Target, pyruvate kinase alpha/beta domain-containing protein (Gammaproteobacteria): AANHLEGVKAIICLTESGDTPRLMSRIRSHLPIYAFSRHPRTQSRVALFRGVNPIPFDSERIPESELNARAVKELVQRHLVAEGDLVLITKGAGNAQGGTDTLRIVRVGDVVH
Starting antibody Fv, VH then VL: VH: EVQLLESGGGLVQPGGSLRLSCAASGFTVSSYIMTWVRQAPGKGLEWVSSIFGPLGLIYYADSVKGRFTISRDNSKNTLYLQMNSLRAEDTAVYYCAKEIFISDGGAVIDLWGRGTLVTVSS VL: DIQMTQSPSSLSASVGDRVTITCRASQSISDFLNWYQQKPGKAPKLLIYAASKLQSGVPSRFSGSGSGTDFTLTISSLQPEDFATYYCQQSVDLRLTFGQGTKLEIK

Co-folded model of the target and the binder:
């Protein structure tokens, strides 16, 4: 059956603490997880999680409205995704407290908000 | 046969609790995004909560965060919604829904249950 | 959150009429827009996904168009079974949002 995340090539996780990449690493997904963080401690922490690839990301110098677009551009520049690929982007994902998170679908090459 | 069957609705007083169940057949709930959508009498559709099975992530609408808990039991292939601290505005038909990714079209809800009515009234 | 605004909220029409329902997103959603039909007392049913693609089994009199923020559902020749409420829904954000619905009534 069509299942899972058909067409999706990568997951971008914009994270402060590393909690979301940790939760996702517990699932046996074949999708690479790219954890974007401004904090060197978080970058080092998430590097220990299975399938998680830390990406340094100077989010303090990026307007909030541009964070998703810049993260996608970073993966394109690293040749990790290509035009037309679907990418999932999550922020502050569902920890045990159920924060106000987003999970968005982005087609590489489309306008990213 | 592929279907979703909700149960557990009923009449409850404000501040009370209910647990809704959604039994799935014909597919594995952990492989999909499973979602609760509600509809107050005479009103539109309102998303409540989703569990993103492939990633293990859970999301809630602001109106229910802290009061409702979505969960699943993979051995029973069943989705749950635990509703606590119920309010009159939670009165609605609650639908269980399955989302899939379609390679040429992104994510869609391709299957809805028949719904179960929750009435919160003194 | 992405707000979805439908127009009109309700519409009276006769069998055979051409009907157009619009949906506007508060921000670009590319073509990640779905349309659902709901008959009284029933669960919604998927009609159109990706703004313009017909779900299997949906009659060809239904069509969808649009991209970005502005979307349209059209029924080219209204049939008796088409009297229902129609919802648009963005699926770019998994915190789903629906339009408020358009109730299509028989005149």
């Amino acid at each position: 059956a069509a299942n899972h995340l058909e067409g999706v090539k990568a997951i971008i996780c914009l994270t402060e603490s590393g909690d979301t990449p940790r939760l996702m690493s517990r699932i046996r997904s074949h999708l690479p997880i790219y954890a974007f963080s401004r904090h060197p401690r978080t970058q080092s922490r998430v590097a220990l999680f299975r399938g998680v690839n830390p990406i340094p990301f100077d989010s303090e110098r990026i307007p909030e409205s541009e964070l998703n677009a810049r993260a996608v551009k970073e993966l394109v520049q690293r040749h990790l995704v290509a035009e037309g690929d679907l990418v999932l982007i999550t922020k502050g994902a569902g920890n045990a407290q159920g924060g106000t998170d987003t999970l968005r679908i982005v087609r590489v090459g489309d306008v990213v908000h | 046969e592929v279907q979703l069957l909700e149960s557990g609705g009923g009449l409850v007083q404000p501040g009370g609790s209910l647990r809704l169940s959604c039994a799935a057949s014909g597919f594995t709930v952990s492989s999909y995004i499973m979602t609760w959508v509600r509809q107050a009498p005479g009103k539109g559709l309102e998303w409540v909560s989703s569990i993103f099975g492939p990633l293990g992530l859970i999301y809630y609408a602001d109106s229910v965060k802290g009061r409702f808990t979505i969960s699943r039991d993979n051995s029973k292939n069943t989705l749950y919604l635990q509703m606590n601290s119920l309010r009159a505005e939670d009165t609605a038909v609650y639908y269980c829904a399955k989302e899939i990714f379609i390679s040429d079209g992104g994510a869609v809800i391709d299957l809805w249950g028949r719904g179960t009515l929750v009435t919160v009234s003194s | 959150d992405i707000q979805m605004t439908q127009s009109p909220s309700s519409l009276s029409a006769s069998v055979g009429d051409r009907v157009t329902i619009t949906c506007r997103a508060s921000q670009s959603i590319s073509d990640f827009l779905n349309w659902y039909q709901q008959k009284p007392g029933k669960a919604p049913k998927l009609l159109i996904y990706a703004a313009s693609k017909l779900q299997s089994g949906v009659p060809s009199r239904f069509s969808g168009s649009g991209s970005g923020t502005d979307f349209t559902l059209t029924i080219s020749s209204l049939q008796p079974e088409d009297f229902a409420t129609y919802y648009c829904q963005q699926s770019v954000d998994l915190r789903l949002t629906f339009g408020q619905g358009t109730k299509l009534e028989i005149k």

Every structure and binding outcome here was computed by a model, not measured in a laboratory. Residues are numbered sequentially along each chain.

## VH L55Y / VL S30A

In CDR-H2, VH L55 packed against target L5, I11 and M24. In CDR-L1, VL S30 hydrogen-bonded to target R107 and D110. The binder bearing L55Y/S30A was predicted to perform like the working design, which stayed unchanged. Y55 kept I11 and M24, lost L5, and gained I27 and S29, including a hydrogen bond to S29. A30 only grazed D110. The new tyrosine contacts may have offset the lost polar ones.

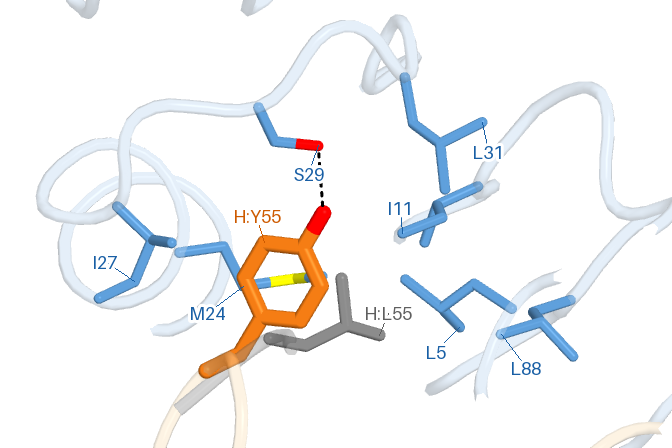
VH L55Y near target L5, I11, M24, I27 and S29, with the old side chain gray, the new one orange and the target blue. In every panel, a dashed line is a polar contact in that particular model; some don't hold up in repeat predictions, and the text doesn't count them.

## VL D31E / VL F32Y

Both positions lie in CDR-L1. VL D31 formed a salt bridge with target R107, and VL F32 packed on I105 and R107. Following D31E/F32Y, this binder was expected to bind the target far less tightly, so neither mutation was kept. The model gave no reliable placement, leaving no new contacts to interpret. Glutamate preserves the negative charge, so tyrosine's added hydroxyl beside I105 is one possible culprit, but the pair was never separated.

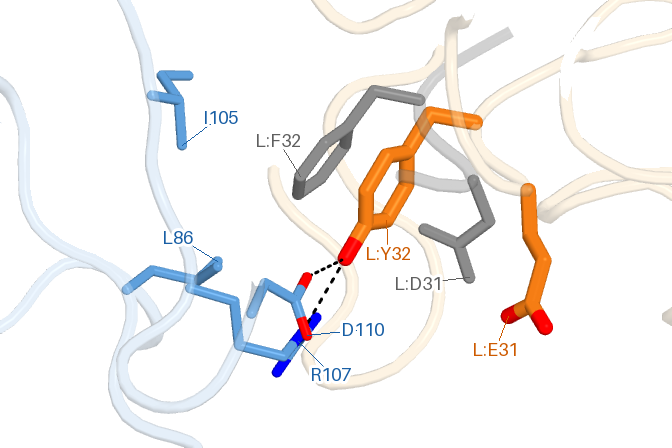
VL F32Y and D31E near target I105, R107 and D110.

## VH L57I / VL S30R

VH L57, in CDR-H2, packed on target M24, while VL S30 again supplied hydrogen bonds to R107 and D110. After L57I/S30R, the binder likely bound much more loosely, according to the model, and the working design stood. No trustworthy pose emerged. Arginine would have brought positive charge towards R107, a plausible source of repulsion, though the isoleucine may have contributed too.

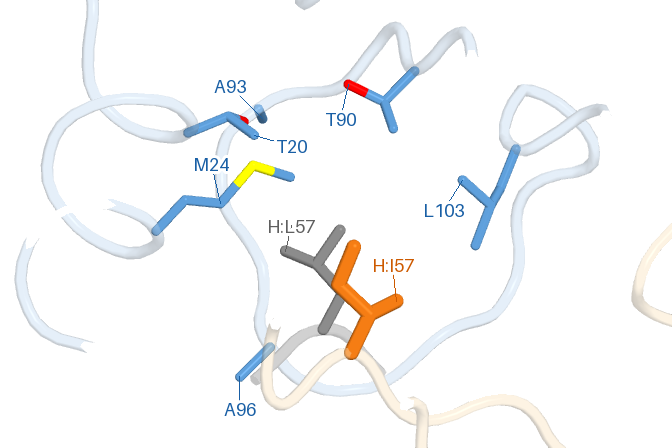
VH L57I near target T20, M24, T90, A93 and L103.

## VH F101L / VL V92L

VH F101, in CDR-H3, packed on target L5, V8, L88 and I105. VL V92, in CDR-L3, shared a backbone-to-backbone hydrogen bond with I105. The complex between the target and the F101L/V92L variant was predicted to bind as tightly as the working design, which was retained. L101 kept L5, L88 and I105 but lost V8; L92 kept the backbone bond. Leucine is also nonpolar, which probably explains why most of this contact survived.

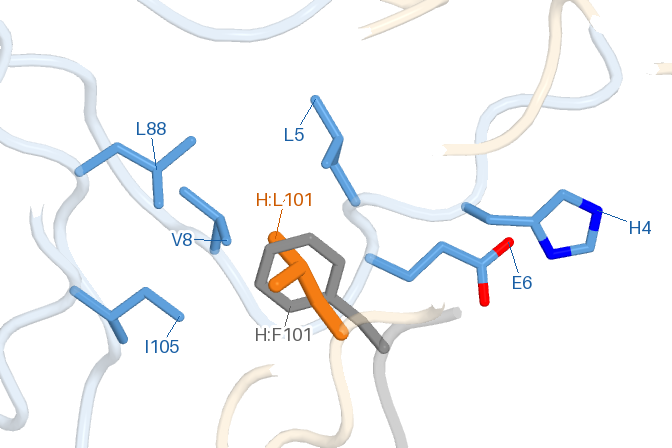
VH F101L near target L5, V8, L88 and I105.

## VH S31K / VL D93E

VH S31, in CDR-H1, packed on target H4. VL D93, in CDR-L3, packed on R104 and formed a salt bridge with it. In predicted binding, S31K/D93E versus the working design gave the advantage to the variant, and both mutations were carried forward. K31 still packed on H4 and added a hydrogen bond to it through its own backbone. E93 kept both interactions with R104, as expected for another acid. The gain cannot be divided between the two.

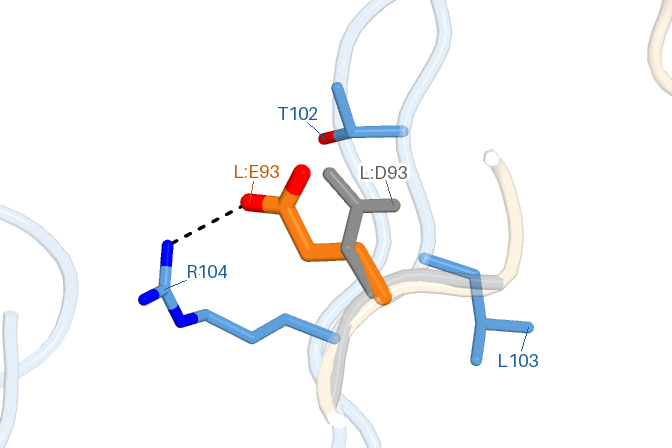
VL D93E near target T102, L103 and R104.

## VH F101Y / VL S91L

In the new working design, VH F101 packed on target H4, L5, V8, L88 and I105. VL S91, in CDR-L3, sat at the edge of I105. The binder bearing F101Y/S91L was predicted to fall far short of the working design, so F101 and S91 remained. The model could not place the variant dependably. Tyrosine's hydroxyl may suit this largely nonpolar pocket poorly, but the bulkier L91 could equally have been responsible.

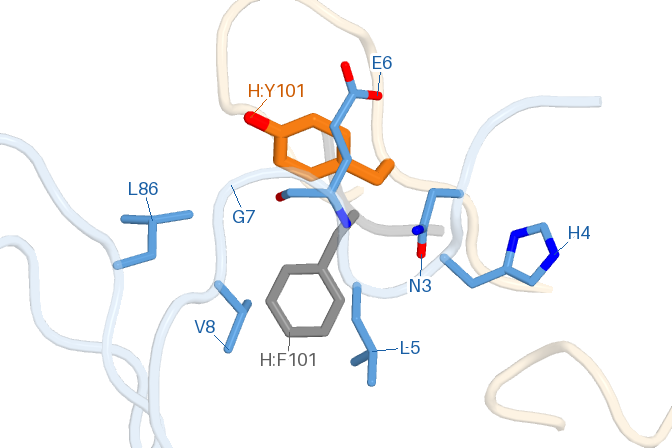
VH F101Y, laid onto the earlier design's pose, near target H4, L5, V8 and L86.

## VL V92I / VL R95P

Both positions are in CDR-L3. VL V92 held its backbone hydrogen bond with target I105, and VL R95 packed on T100. Following V92I/R95P, this binder was expected to bind the target more tightly, and both mutations joined the working design. I92 kept the backbone bond and added packing on R104, while P95 made no lasting contact. Elsewhere, VH Y59 gained a hydrogen bond to T90 but lost T102, and VH F52 lost L5 and L88. Isoleucine's extra nonpolar bulk may have helped; the share due to proline is unknown.

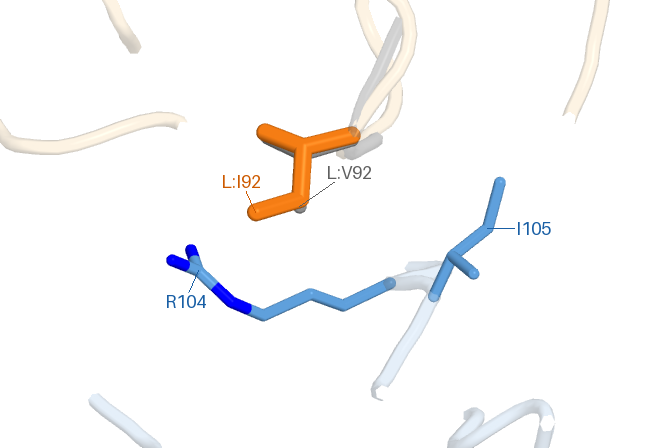
VL V92I near target R104 and I105.

## VH A107M

VH A107, in CDR-H3, just reached target I105. After A107M, the binder likely bound tighter, by the model's estimate, and M107 was carried forward. As the only mutation, it can take the credit. Its own contacts stayed light, at L103 and I105. VH F52 regained L5, and VH L57 and Y59 both reached A93, while VL lost contacts with R107 and D110. Longer nonpolar reach may have helped, but the contacts do not fully explain the gain.

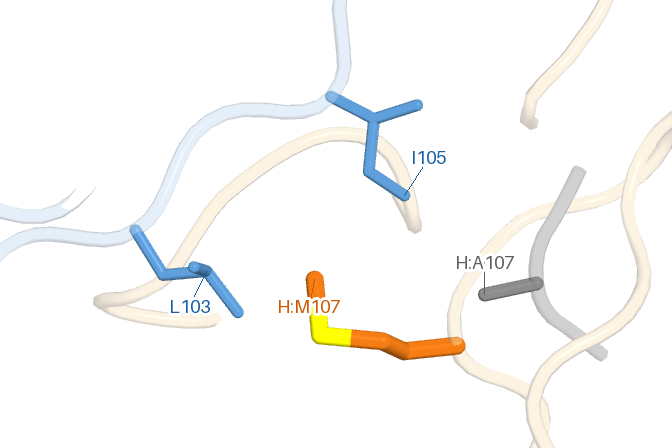
VH A107M near target L103 and I105.

## VH L55I / VL P95N

VH L55 now packed on target L5, I11 and L88, and VL P95 skimmed T100, D101 and T102. The complex between the target and the L55I/P95N variant was predicted to bind far less tightly than the working design, so both mutations were dropped. I55 turned to M24, R26 and I27, and N95 touched only the margin of D101. VH also lost K31 packing on H4, the Y60 backbone hydrogen bond to D101, and D62 packing on T100. Isoleucine's different shape may have disturbed the nonpolar fit, though P95N remains a possible cause.

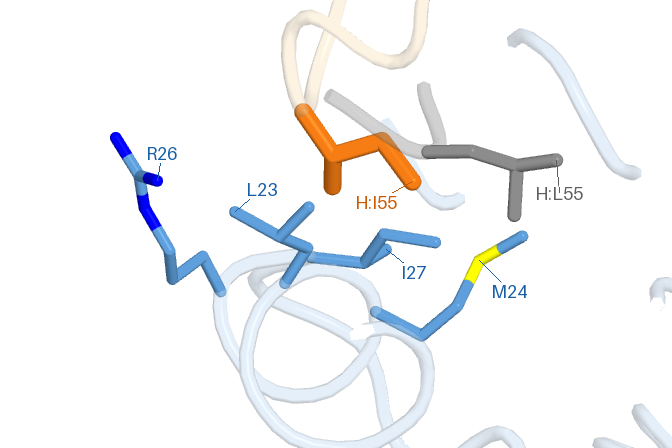
VH L55I near target L23, M24, R26 and I27, with the old binder laid onto the new pose.

## VH Y59W / VL P95T

VH Y59, in CDR-H2, hydrogen-bonded to target T90 and packed on A93, D101, T102 and L103. VL P95 still made only glancing contacts. In predicted binding, Y59W/P95T versus the working design gave a large advantage to the working design, which was kept. The whole pose moved. W59 retained only L103, and T95 had no stable contact. Tryptophan lacks tyrosine's hydroxyl and is bulkier, a likely handicap here, but P95T was not tested separately.

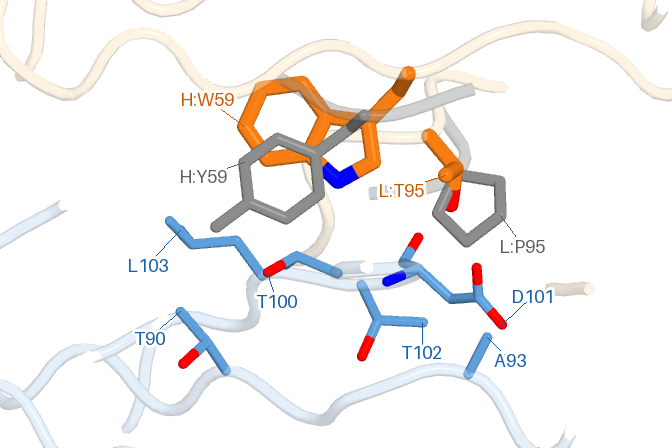
VH Y59W and VL P95T near target T90, A93, D101, T102 and L103.

## VH E99A / VL L94F

VH E99, in CDR-H3, had no stable target contact. VL L94, in CDR-L3, packed on target L103 and paired with it through a backbone hydrogen bond. The binder bearing E99A/L94F was predicted to perform like the working design, so no change was adopted. F94 preserved both L103 interactions, and A99 still touched nothing. VH M107 gained L103, while VH D62 and K65 lost packing on T100 and D101. Another nonpolar side chain apparently served at position 94.

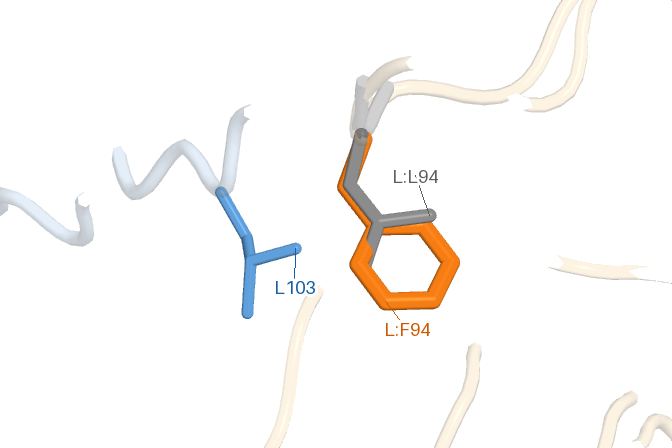
VL L94F near target L103.

## VH L57P

VH L57 packed on target T20, L23, M24 and A93. Following L57P, this binder was expected to bind the target less tightly, and L57 stayed. P57 kept L23 and M24 and met I27, but lost T20 and A93. VH K31 and Y32 also lost H4, and F52 lost L5. This mutation was made alone, so the decline belongs to it; proline's smaller side chain probably covers this nonpolar patch less well.

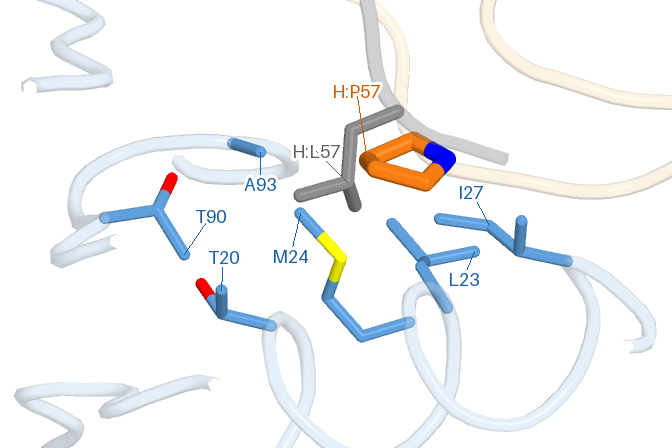
VH L57P near target T20, L23, M24, I27 and A93.

## VL Q27L / VL E93R

VL Q27, in CDR-L1, hydrogen-bonded to target R104 and packed on H113. VL E93 held its salt bridge with R104. After Q27L/E93R, the binder likely bound much more loosely, the model indicated, and both original residues stayed. L27 lost its contacts, and R93 put positive charge beside R104. VL regained contacts with R107 and D110, evidently without compensating. Charge repulsion is a likely reason, although Q27L also removed a polar contact.

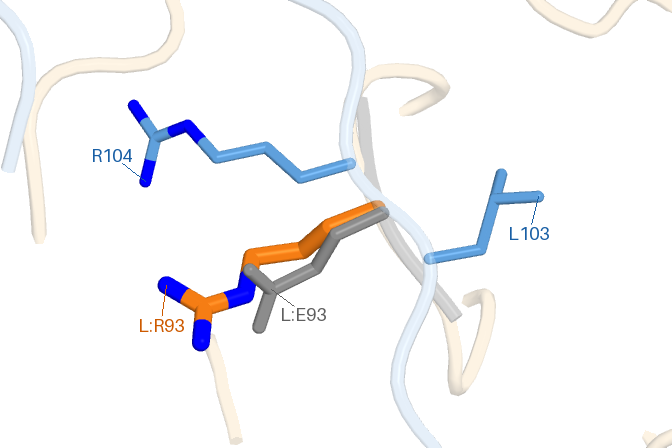
VL E93R near target L103 and R104.

## VH G53D / VL L94F

VH G53, in CDR-H2, brushed target I27, and VL L94 again packed and paired with L103. The complex between the target and the G53D/L94F variant was predicted to bind as tightly as the working design, which was left unchanged. D53 made only slight contact with N3 and I27, while F94 kept both L103 interactions. VH F52 gained L88 as VH L55 lost it, and VL I92 lost R104. These modest exchanges fit a tie.

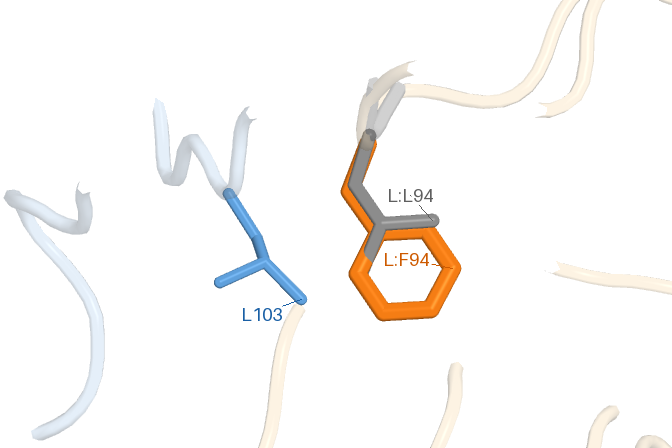
VL L94F near target L103.

## The final design

The best design overall was the one carrying VH S31K/A107M and VL V92I/D93E/R95P. It was predicted to bind far more tightly than the starting antibody.

Final antibody Fv, VH then VL: VH: EVQLLESGGGLVQPGGSLRLSCAASGFTVSKYIMTWVRQAPGKGLEWVSSIFGPLGLIYYADSVKGRFTISRDNSKNTLYLQMNSLRAEDTAVYYCAKEIFISDGGMVIDLWGRGTLVTVSS VL: DIQMTQSPSSLSASVGDRVTITCRASQSISDFLNWYQQKPGKAPKLLIYAASKLQSGVPSRFSGSGSGTDFTLTISSLQPEDFATYYCQQSIELPLTFGQGTKLEIK

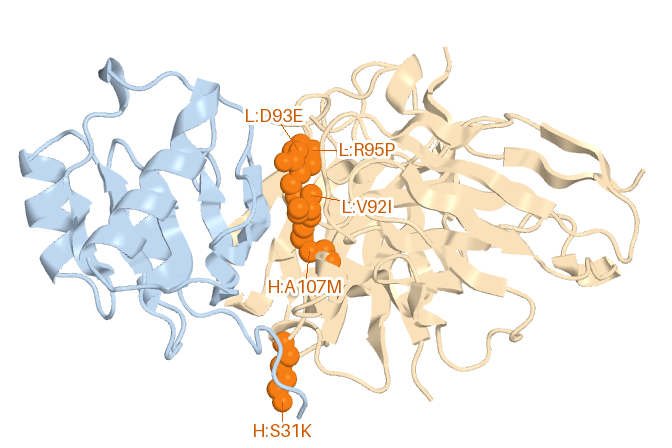
The whole final complex, with the target pale blue, the binder pale orange and the side chains changed from the start as orange spheres.

## What this target wants from a binder

The predictions favor a nonpolar VH core. F52, L55 and F101 cover target L5 and its neighbors, while L57 covers T20, L23, M24 and A93. Leucine is the safest choice at 57: proline alone was worse, and isoleucine failed in a pair. At 55, tyrosine tied but isoleucine accompanied a large loss. At 101, leucine tied whereas tyrosine accompanied a large loss. M107 is the clearest single gain.

Around this core, polar contacts matter. VH Y59 should probably stay tyrosine, given its hydrogen bond to T90. VH K65 forms a salt bridge with D101. VL position 93 wants an acid facing R104, and positive charge there is best avoided.

On VL, nonpolar residues suit 92 and 94, where backbone hydrogen bonds to I105 and L103 persisted through every substitution with a readable pose. Proline at 95 appeared in a winning pair, and its replacements in losing ones, but its own effect remains unproven.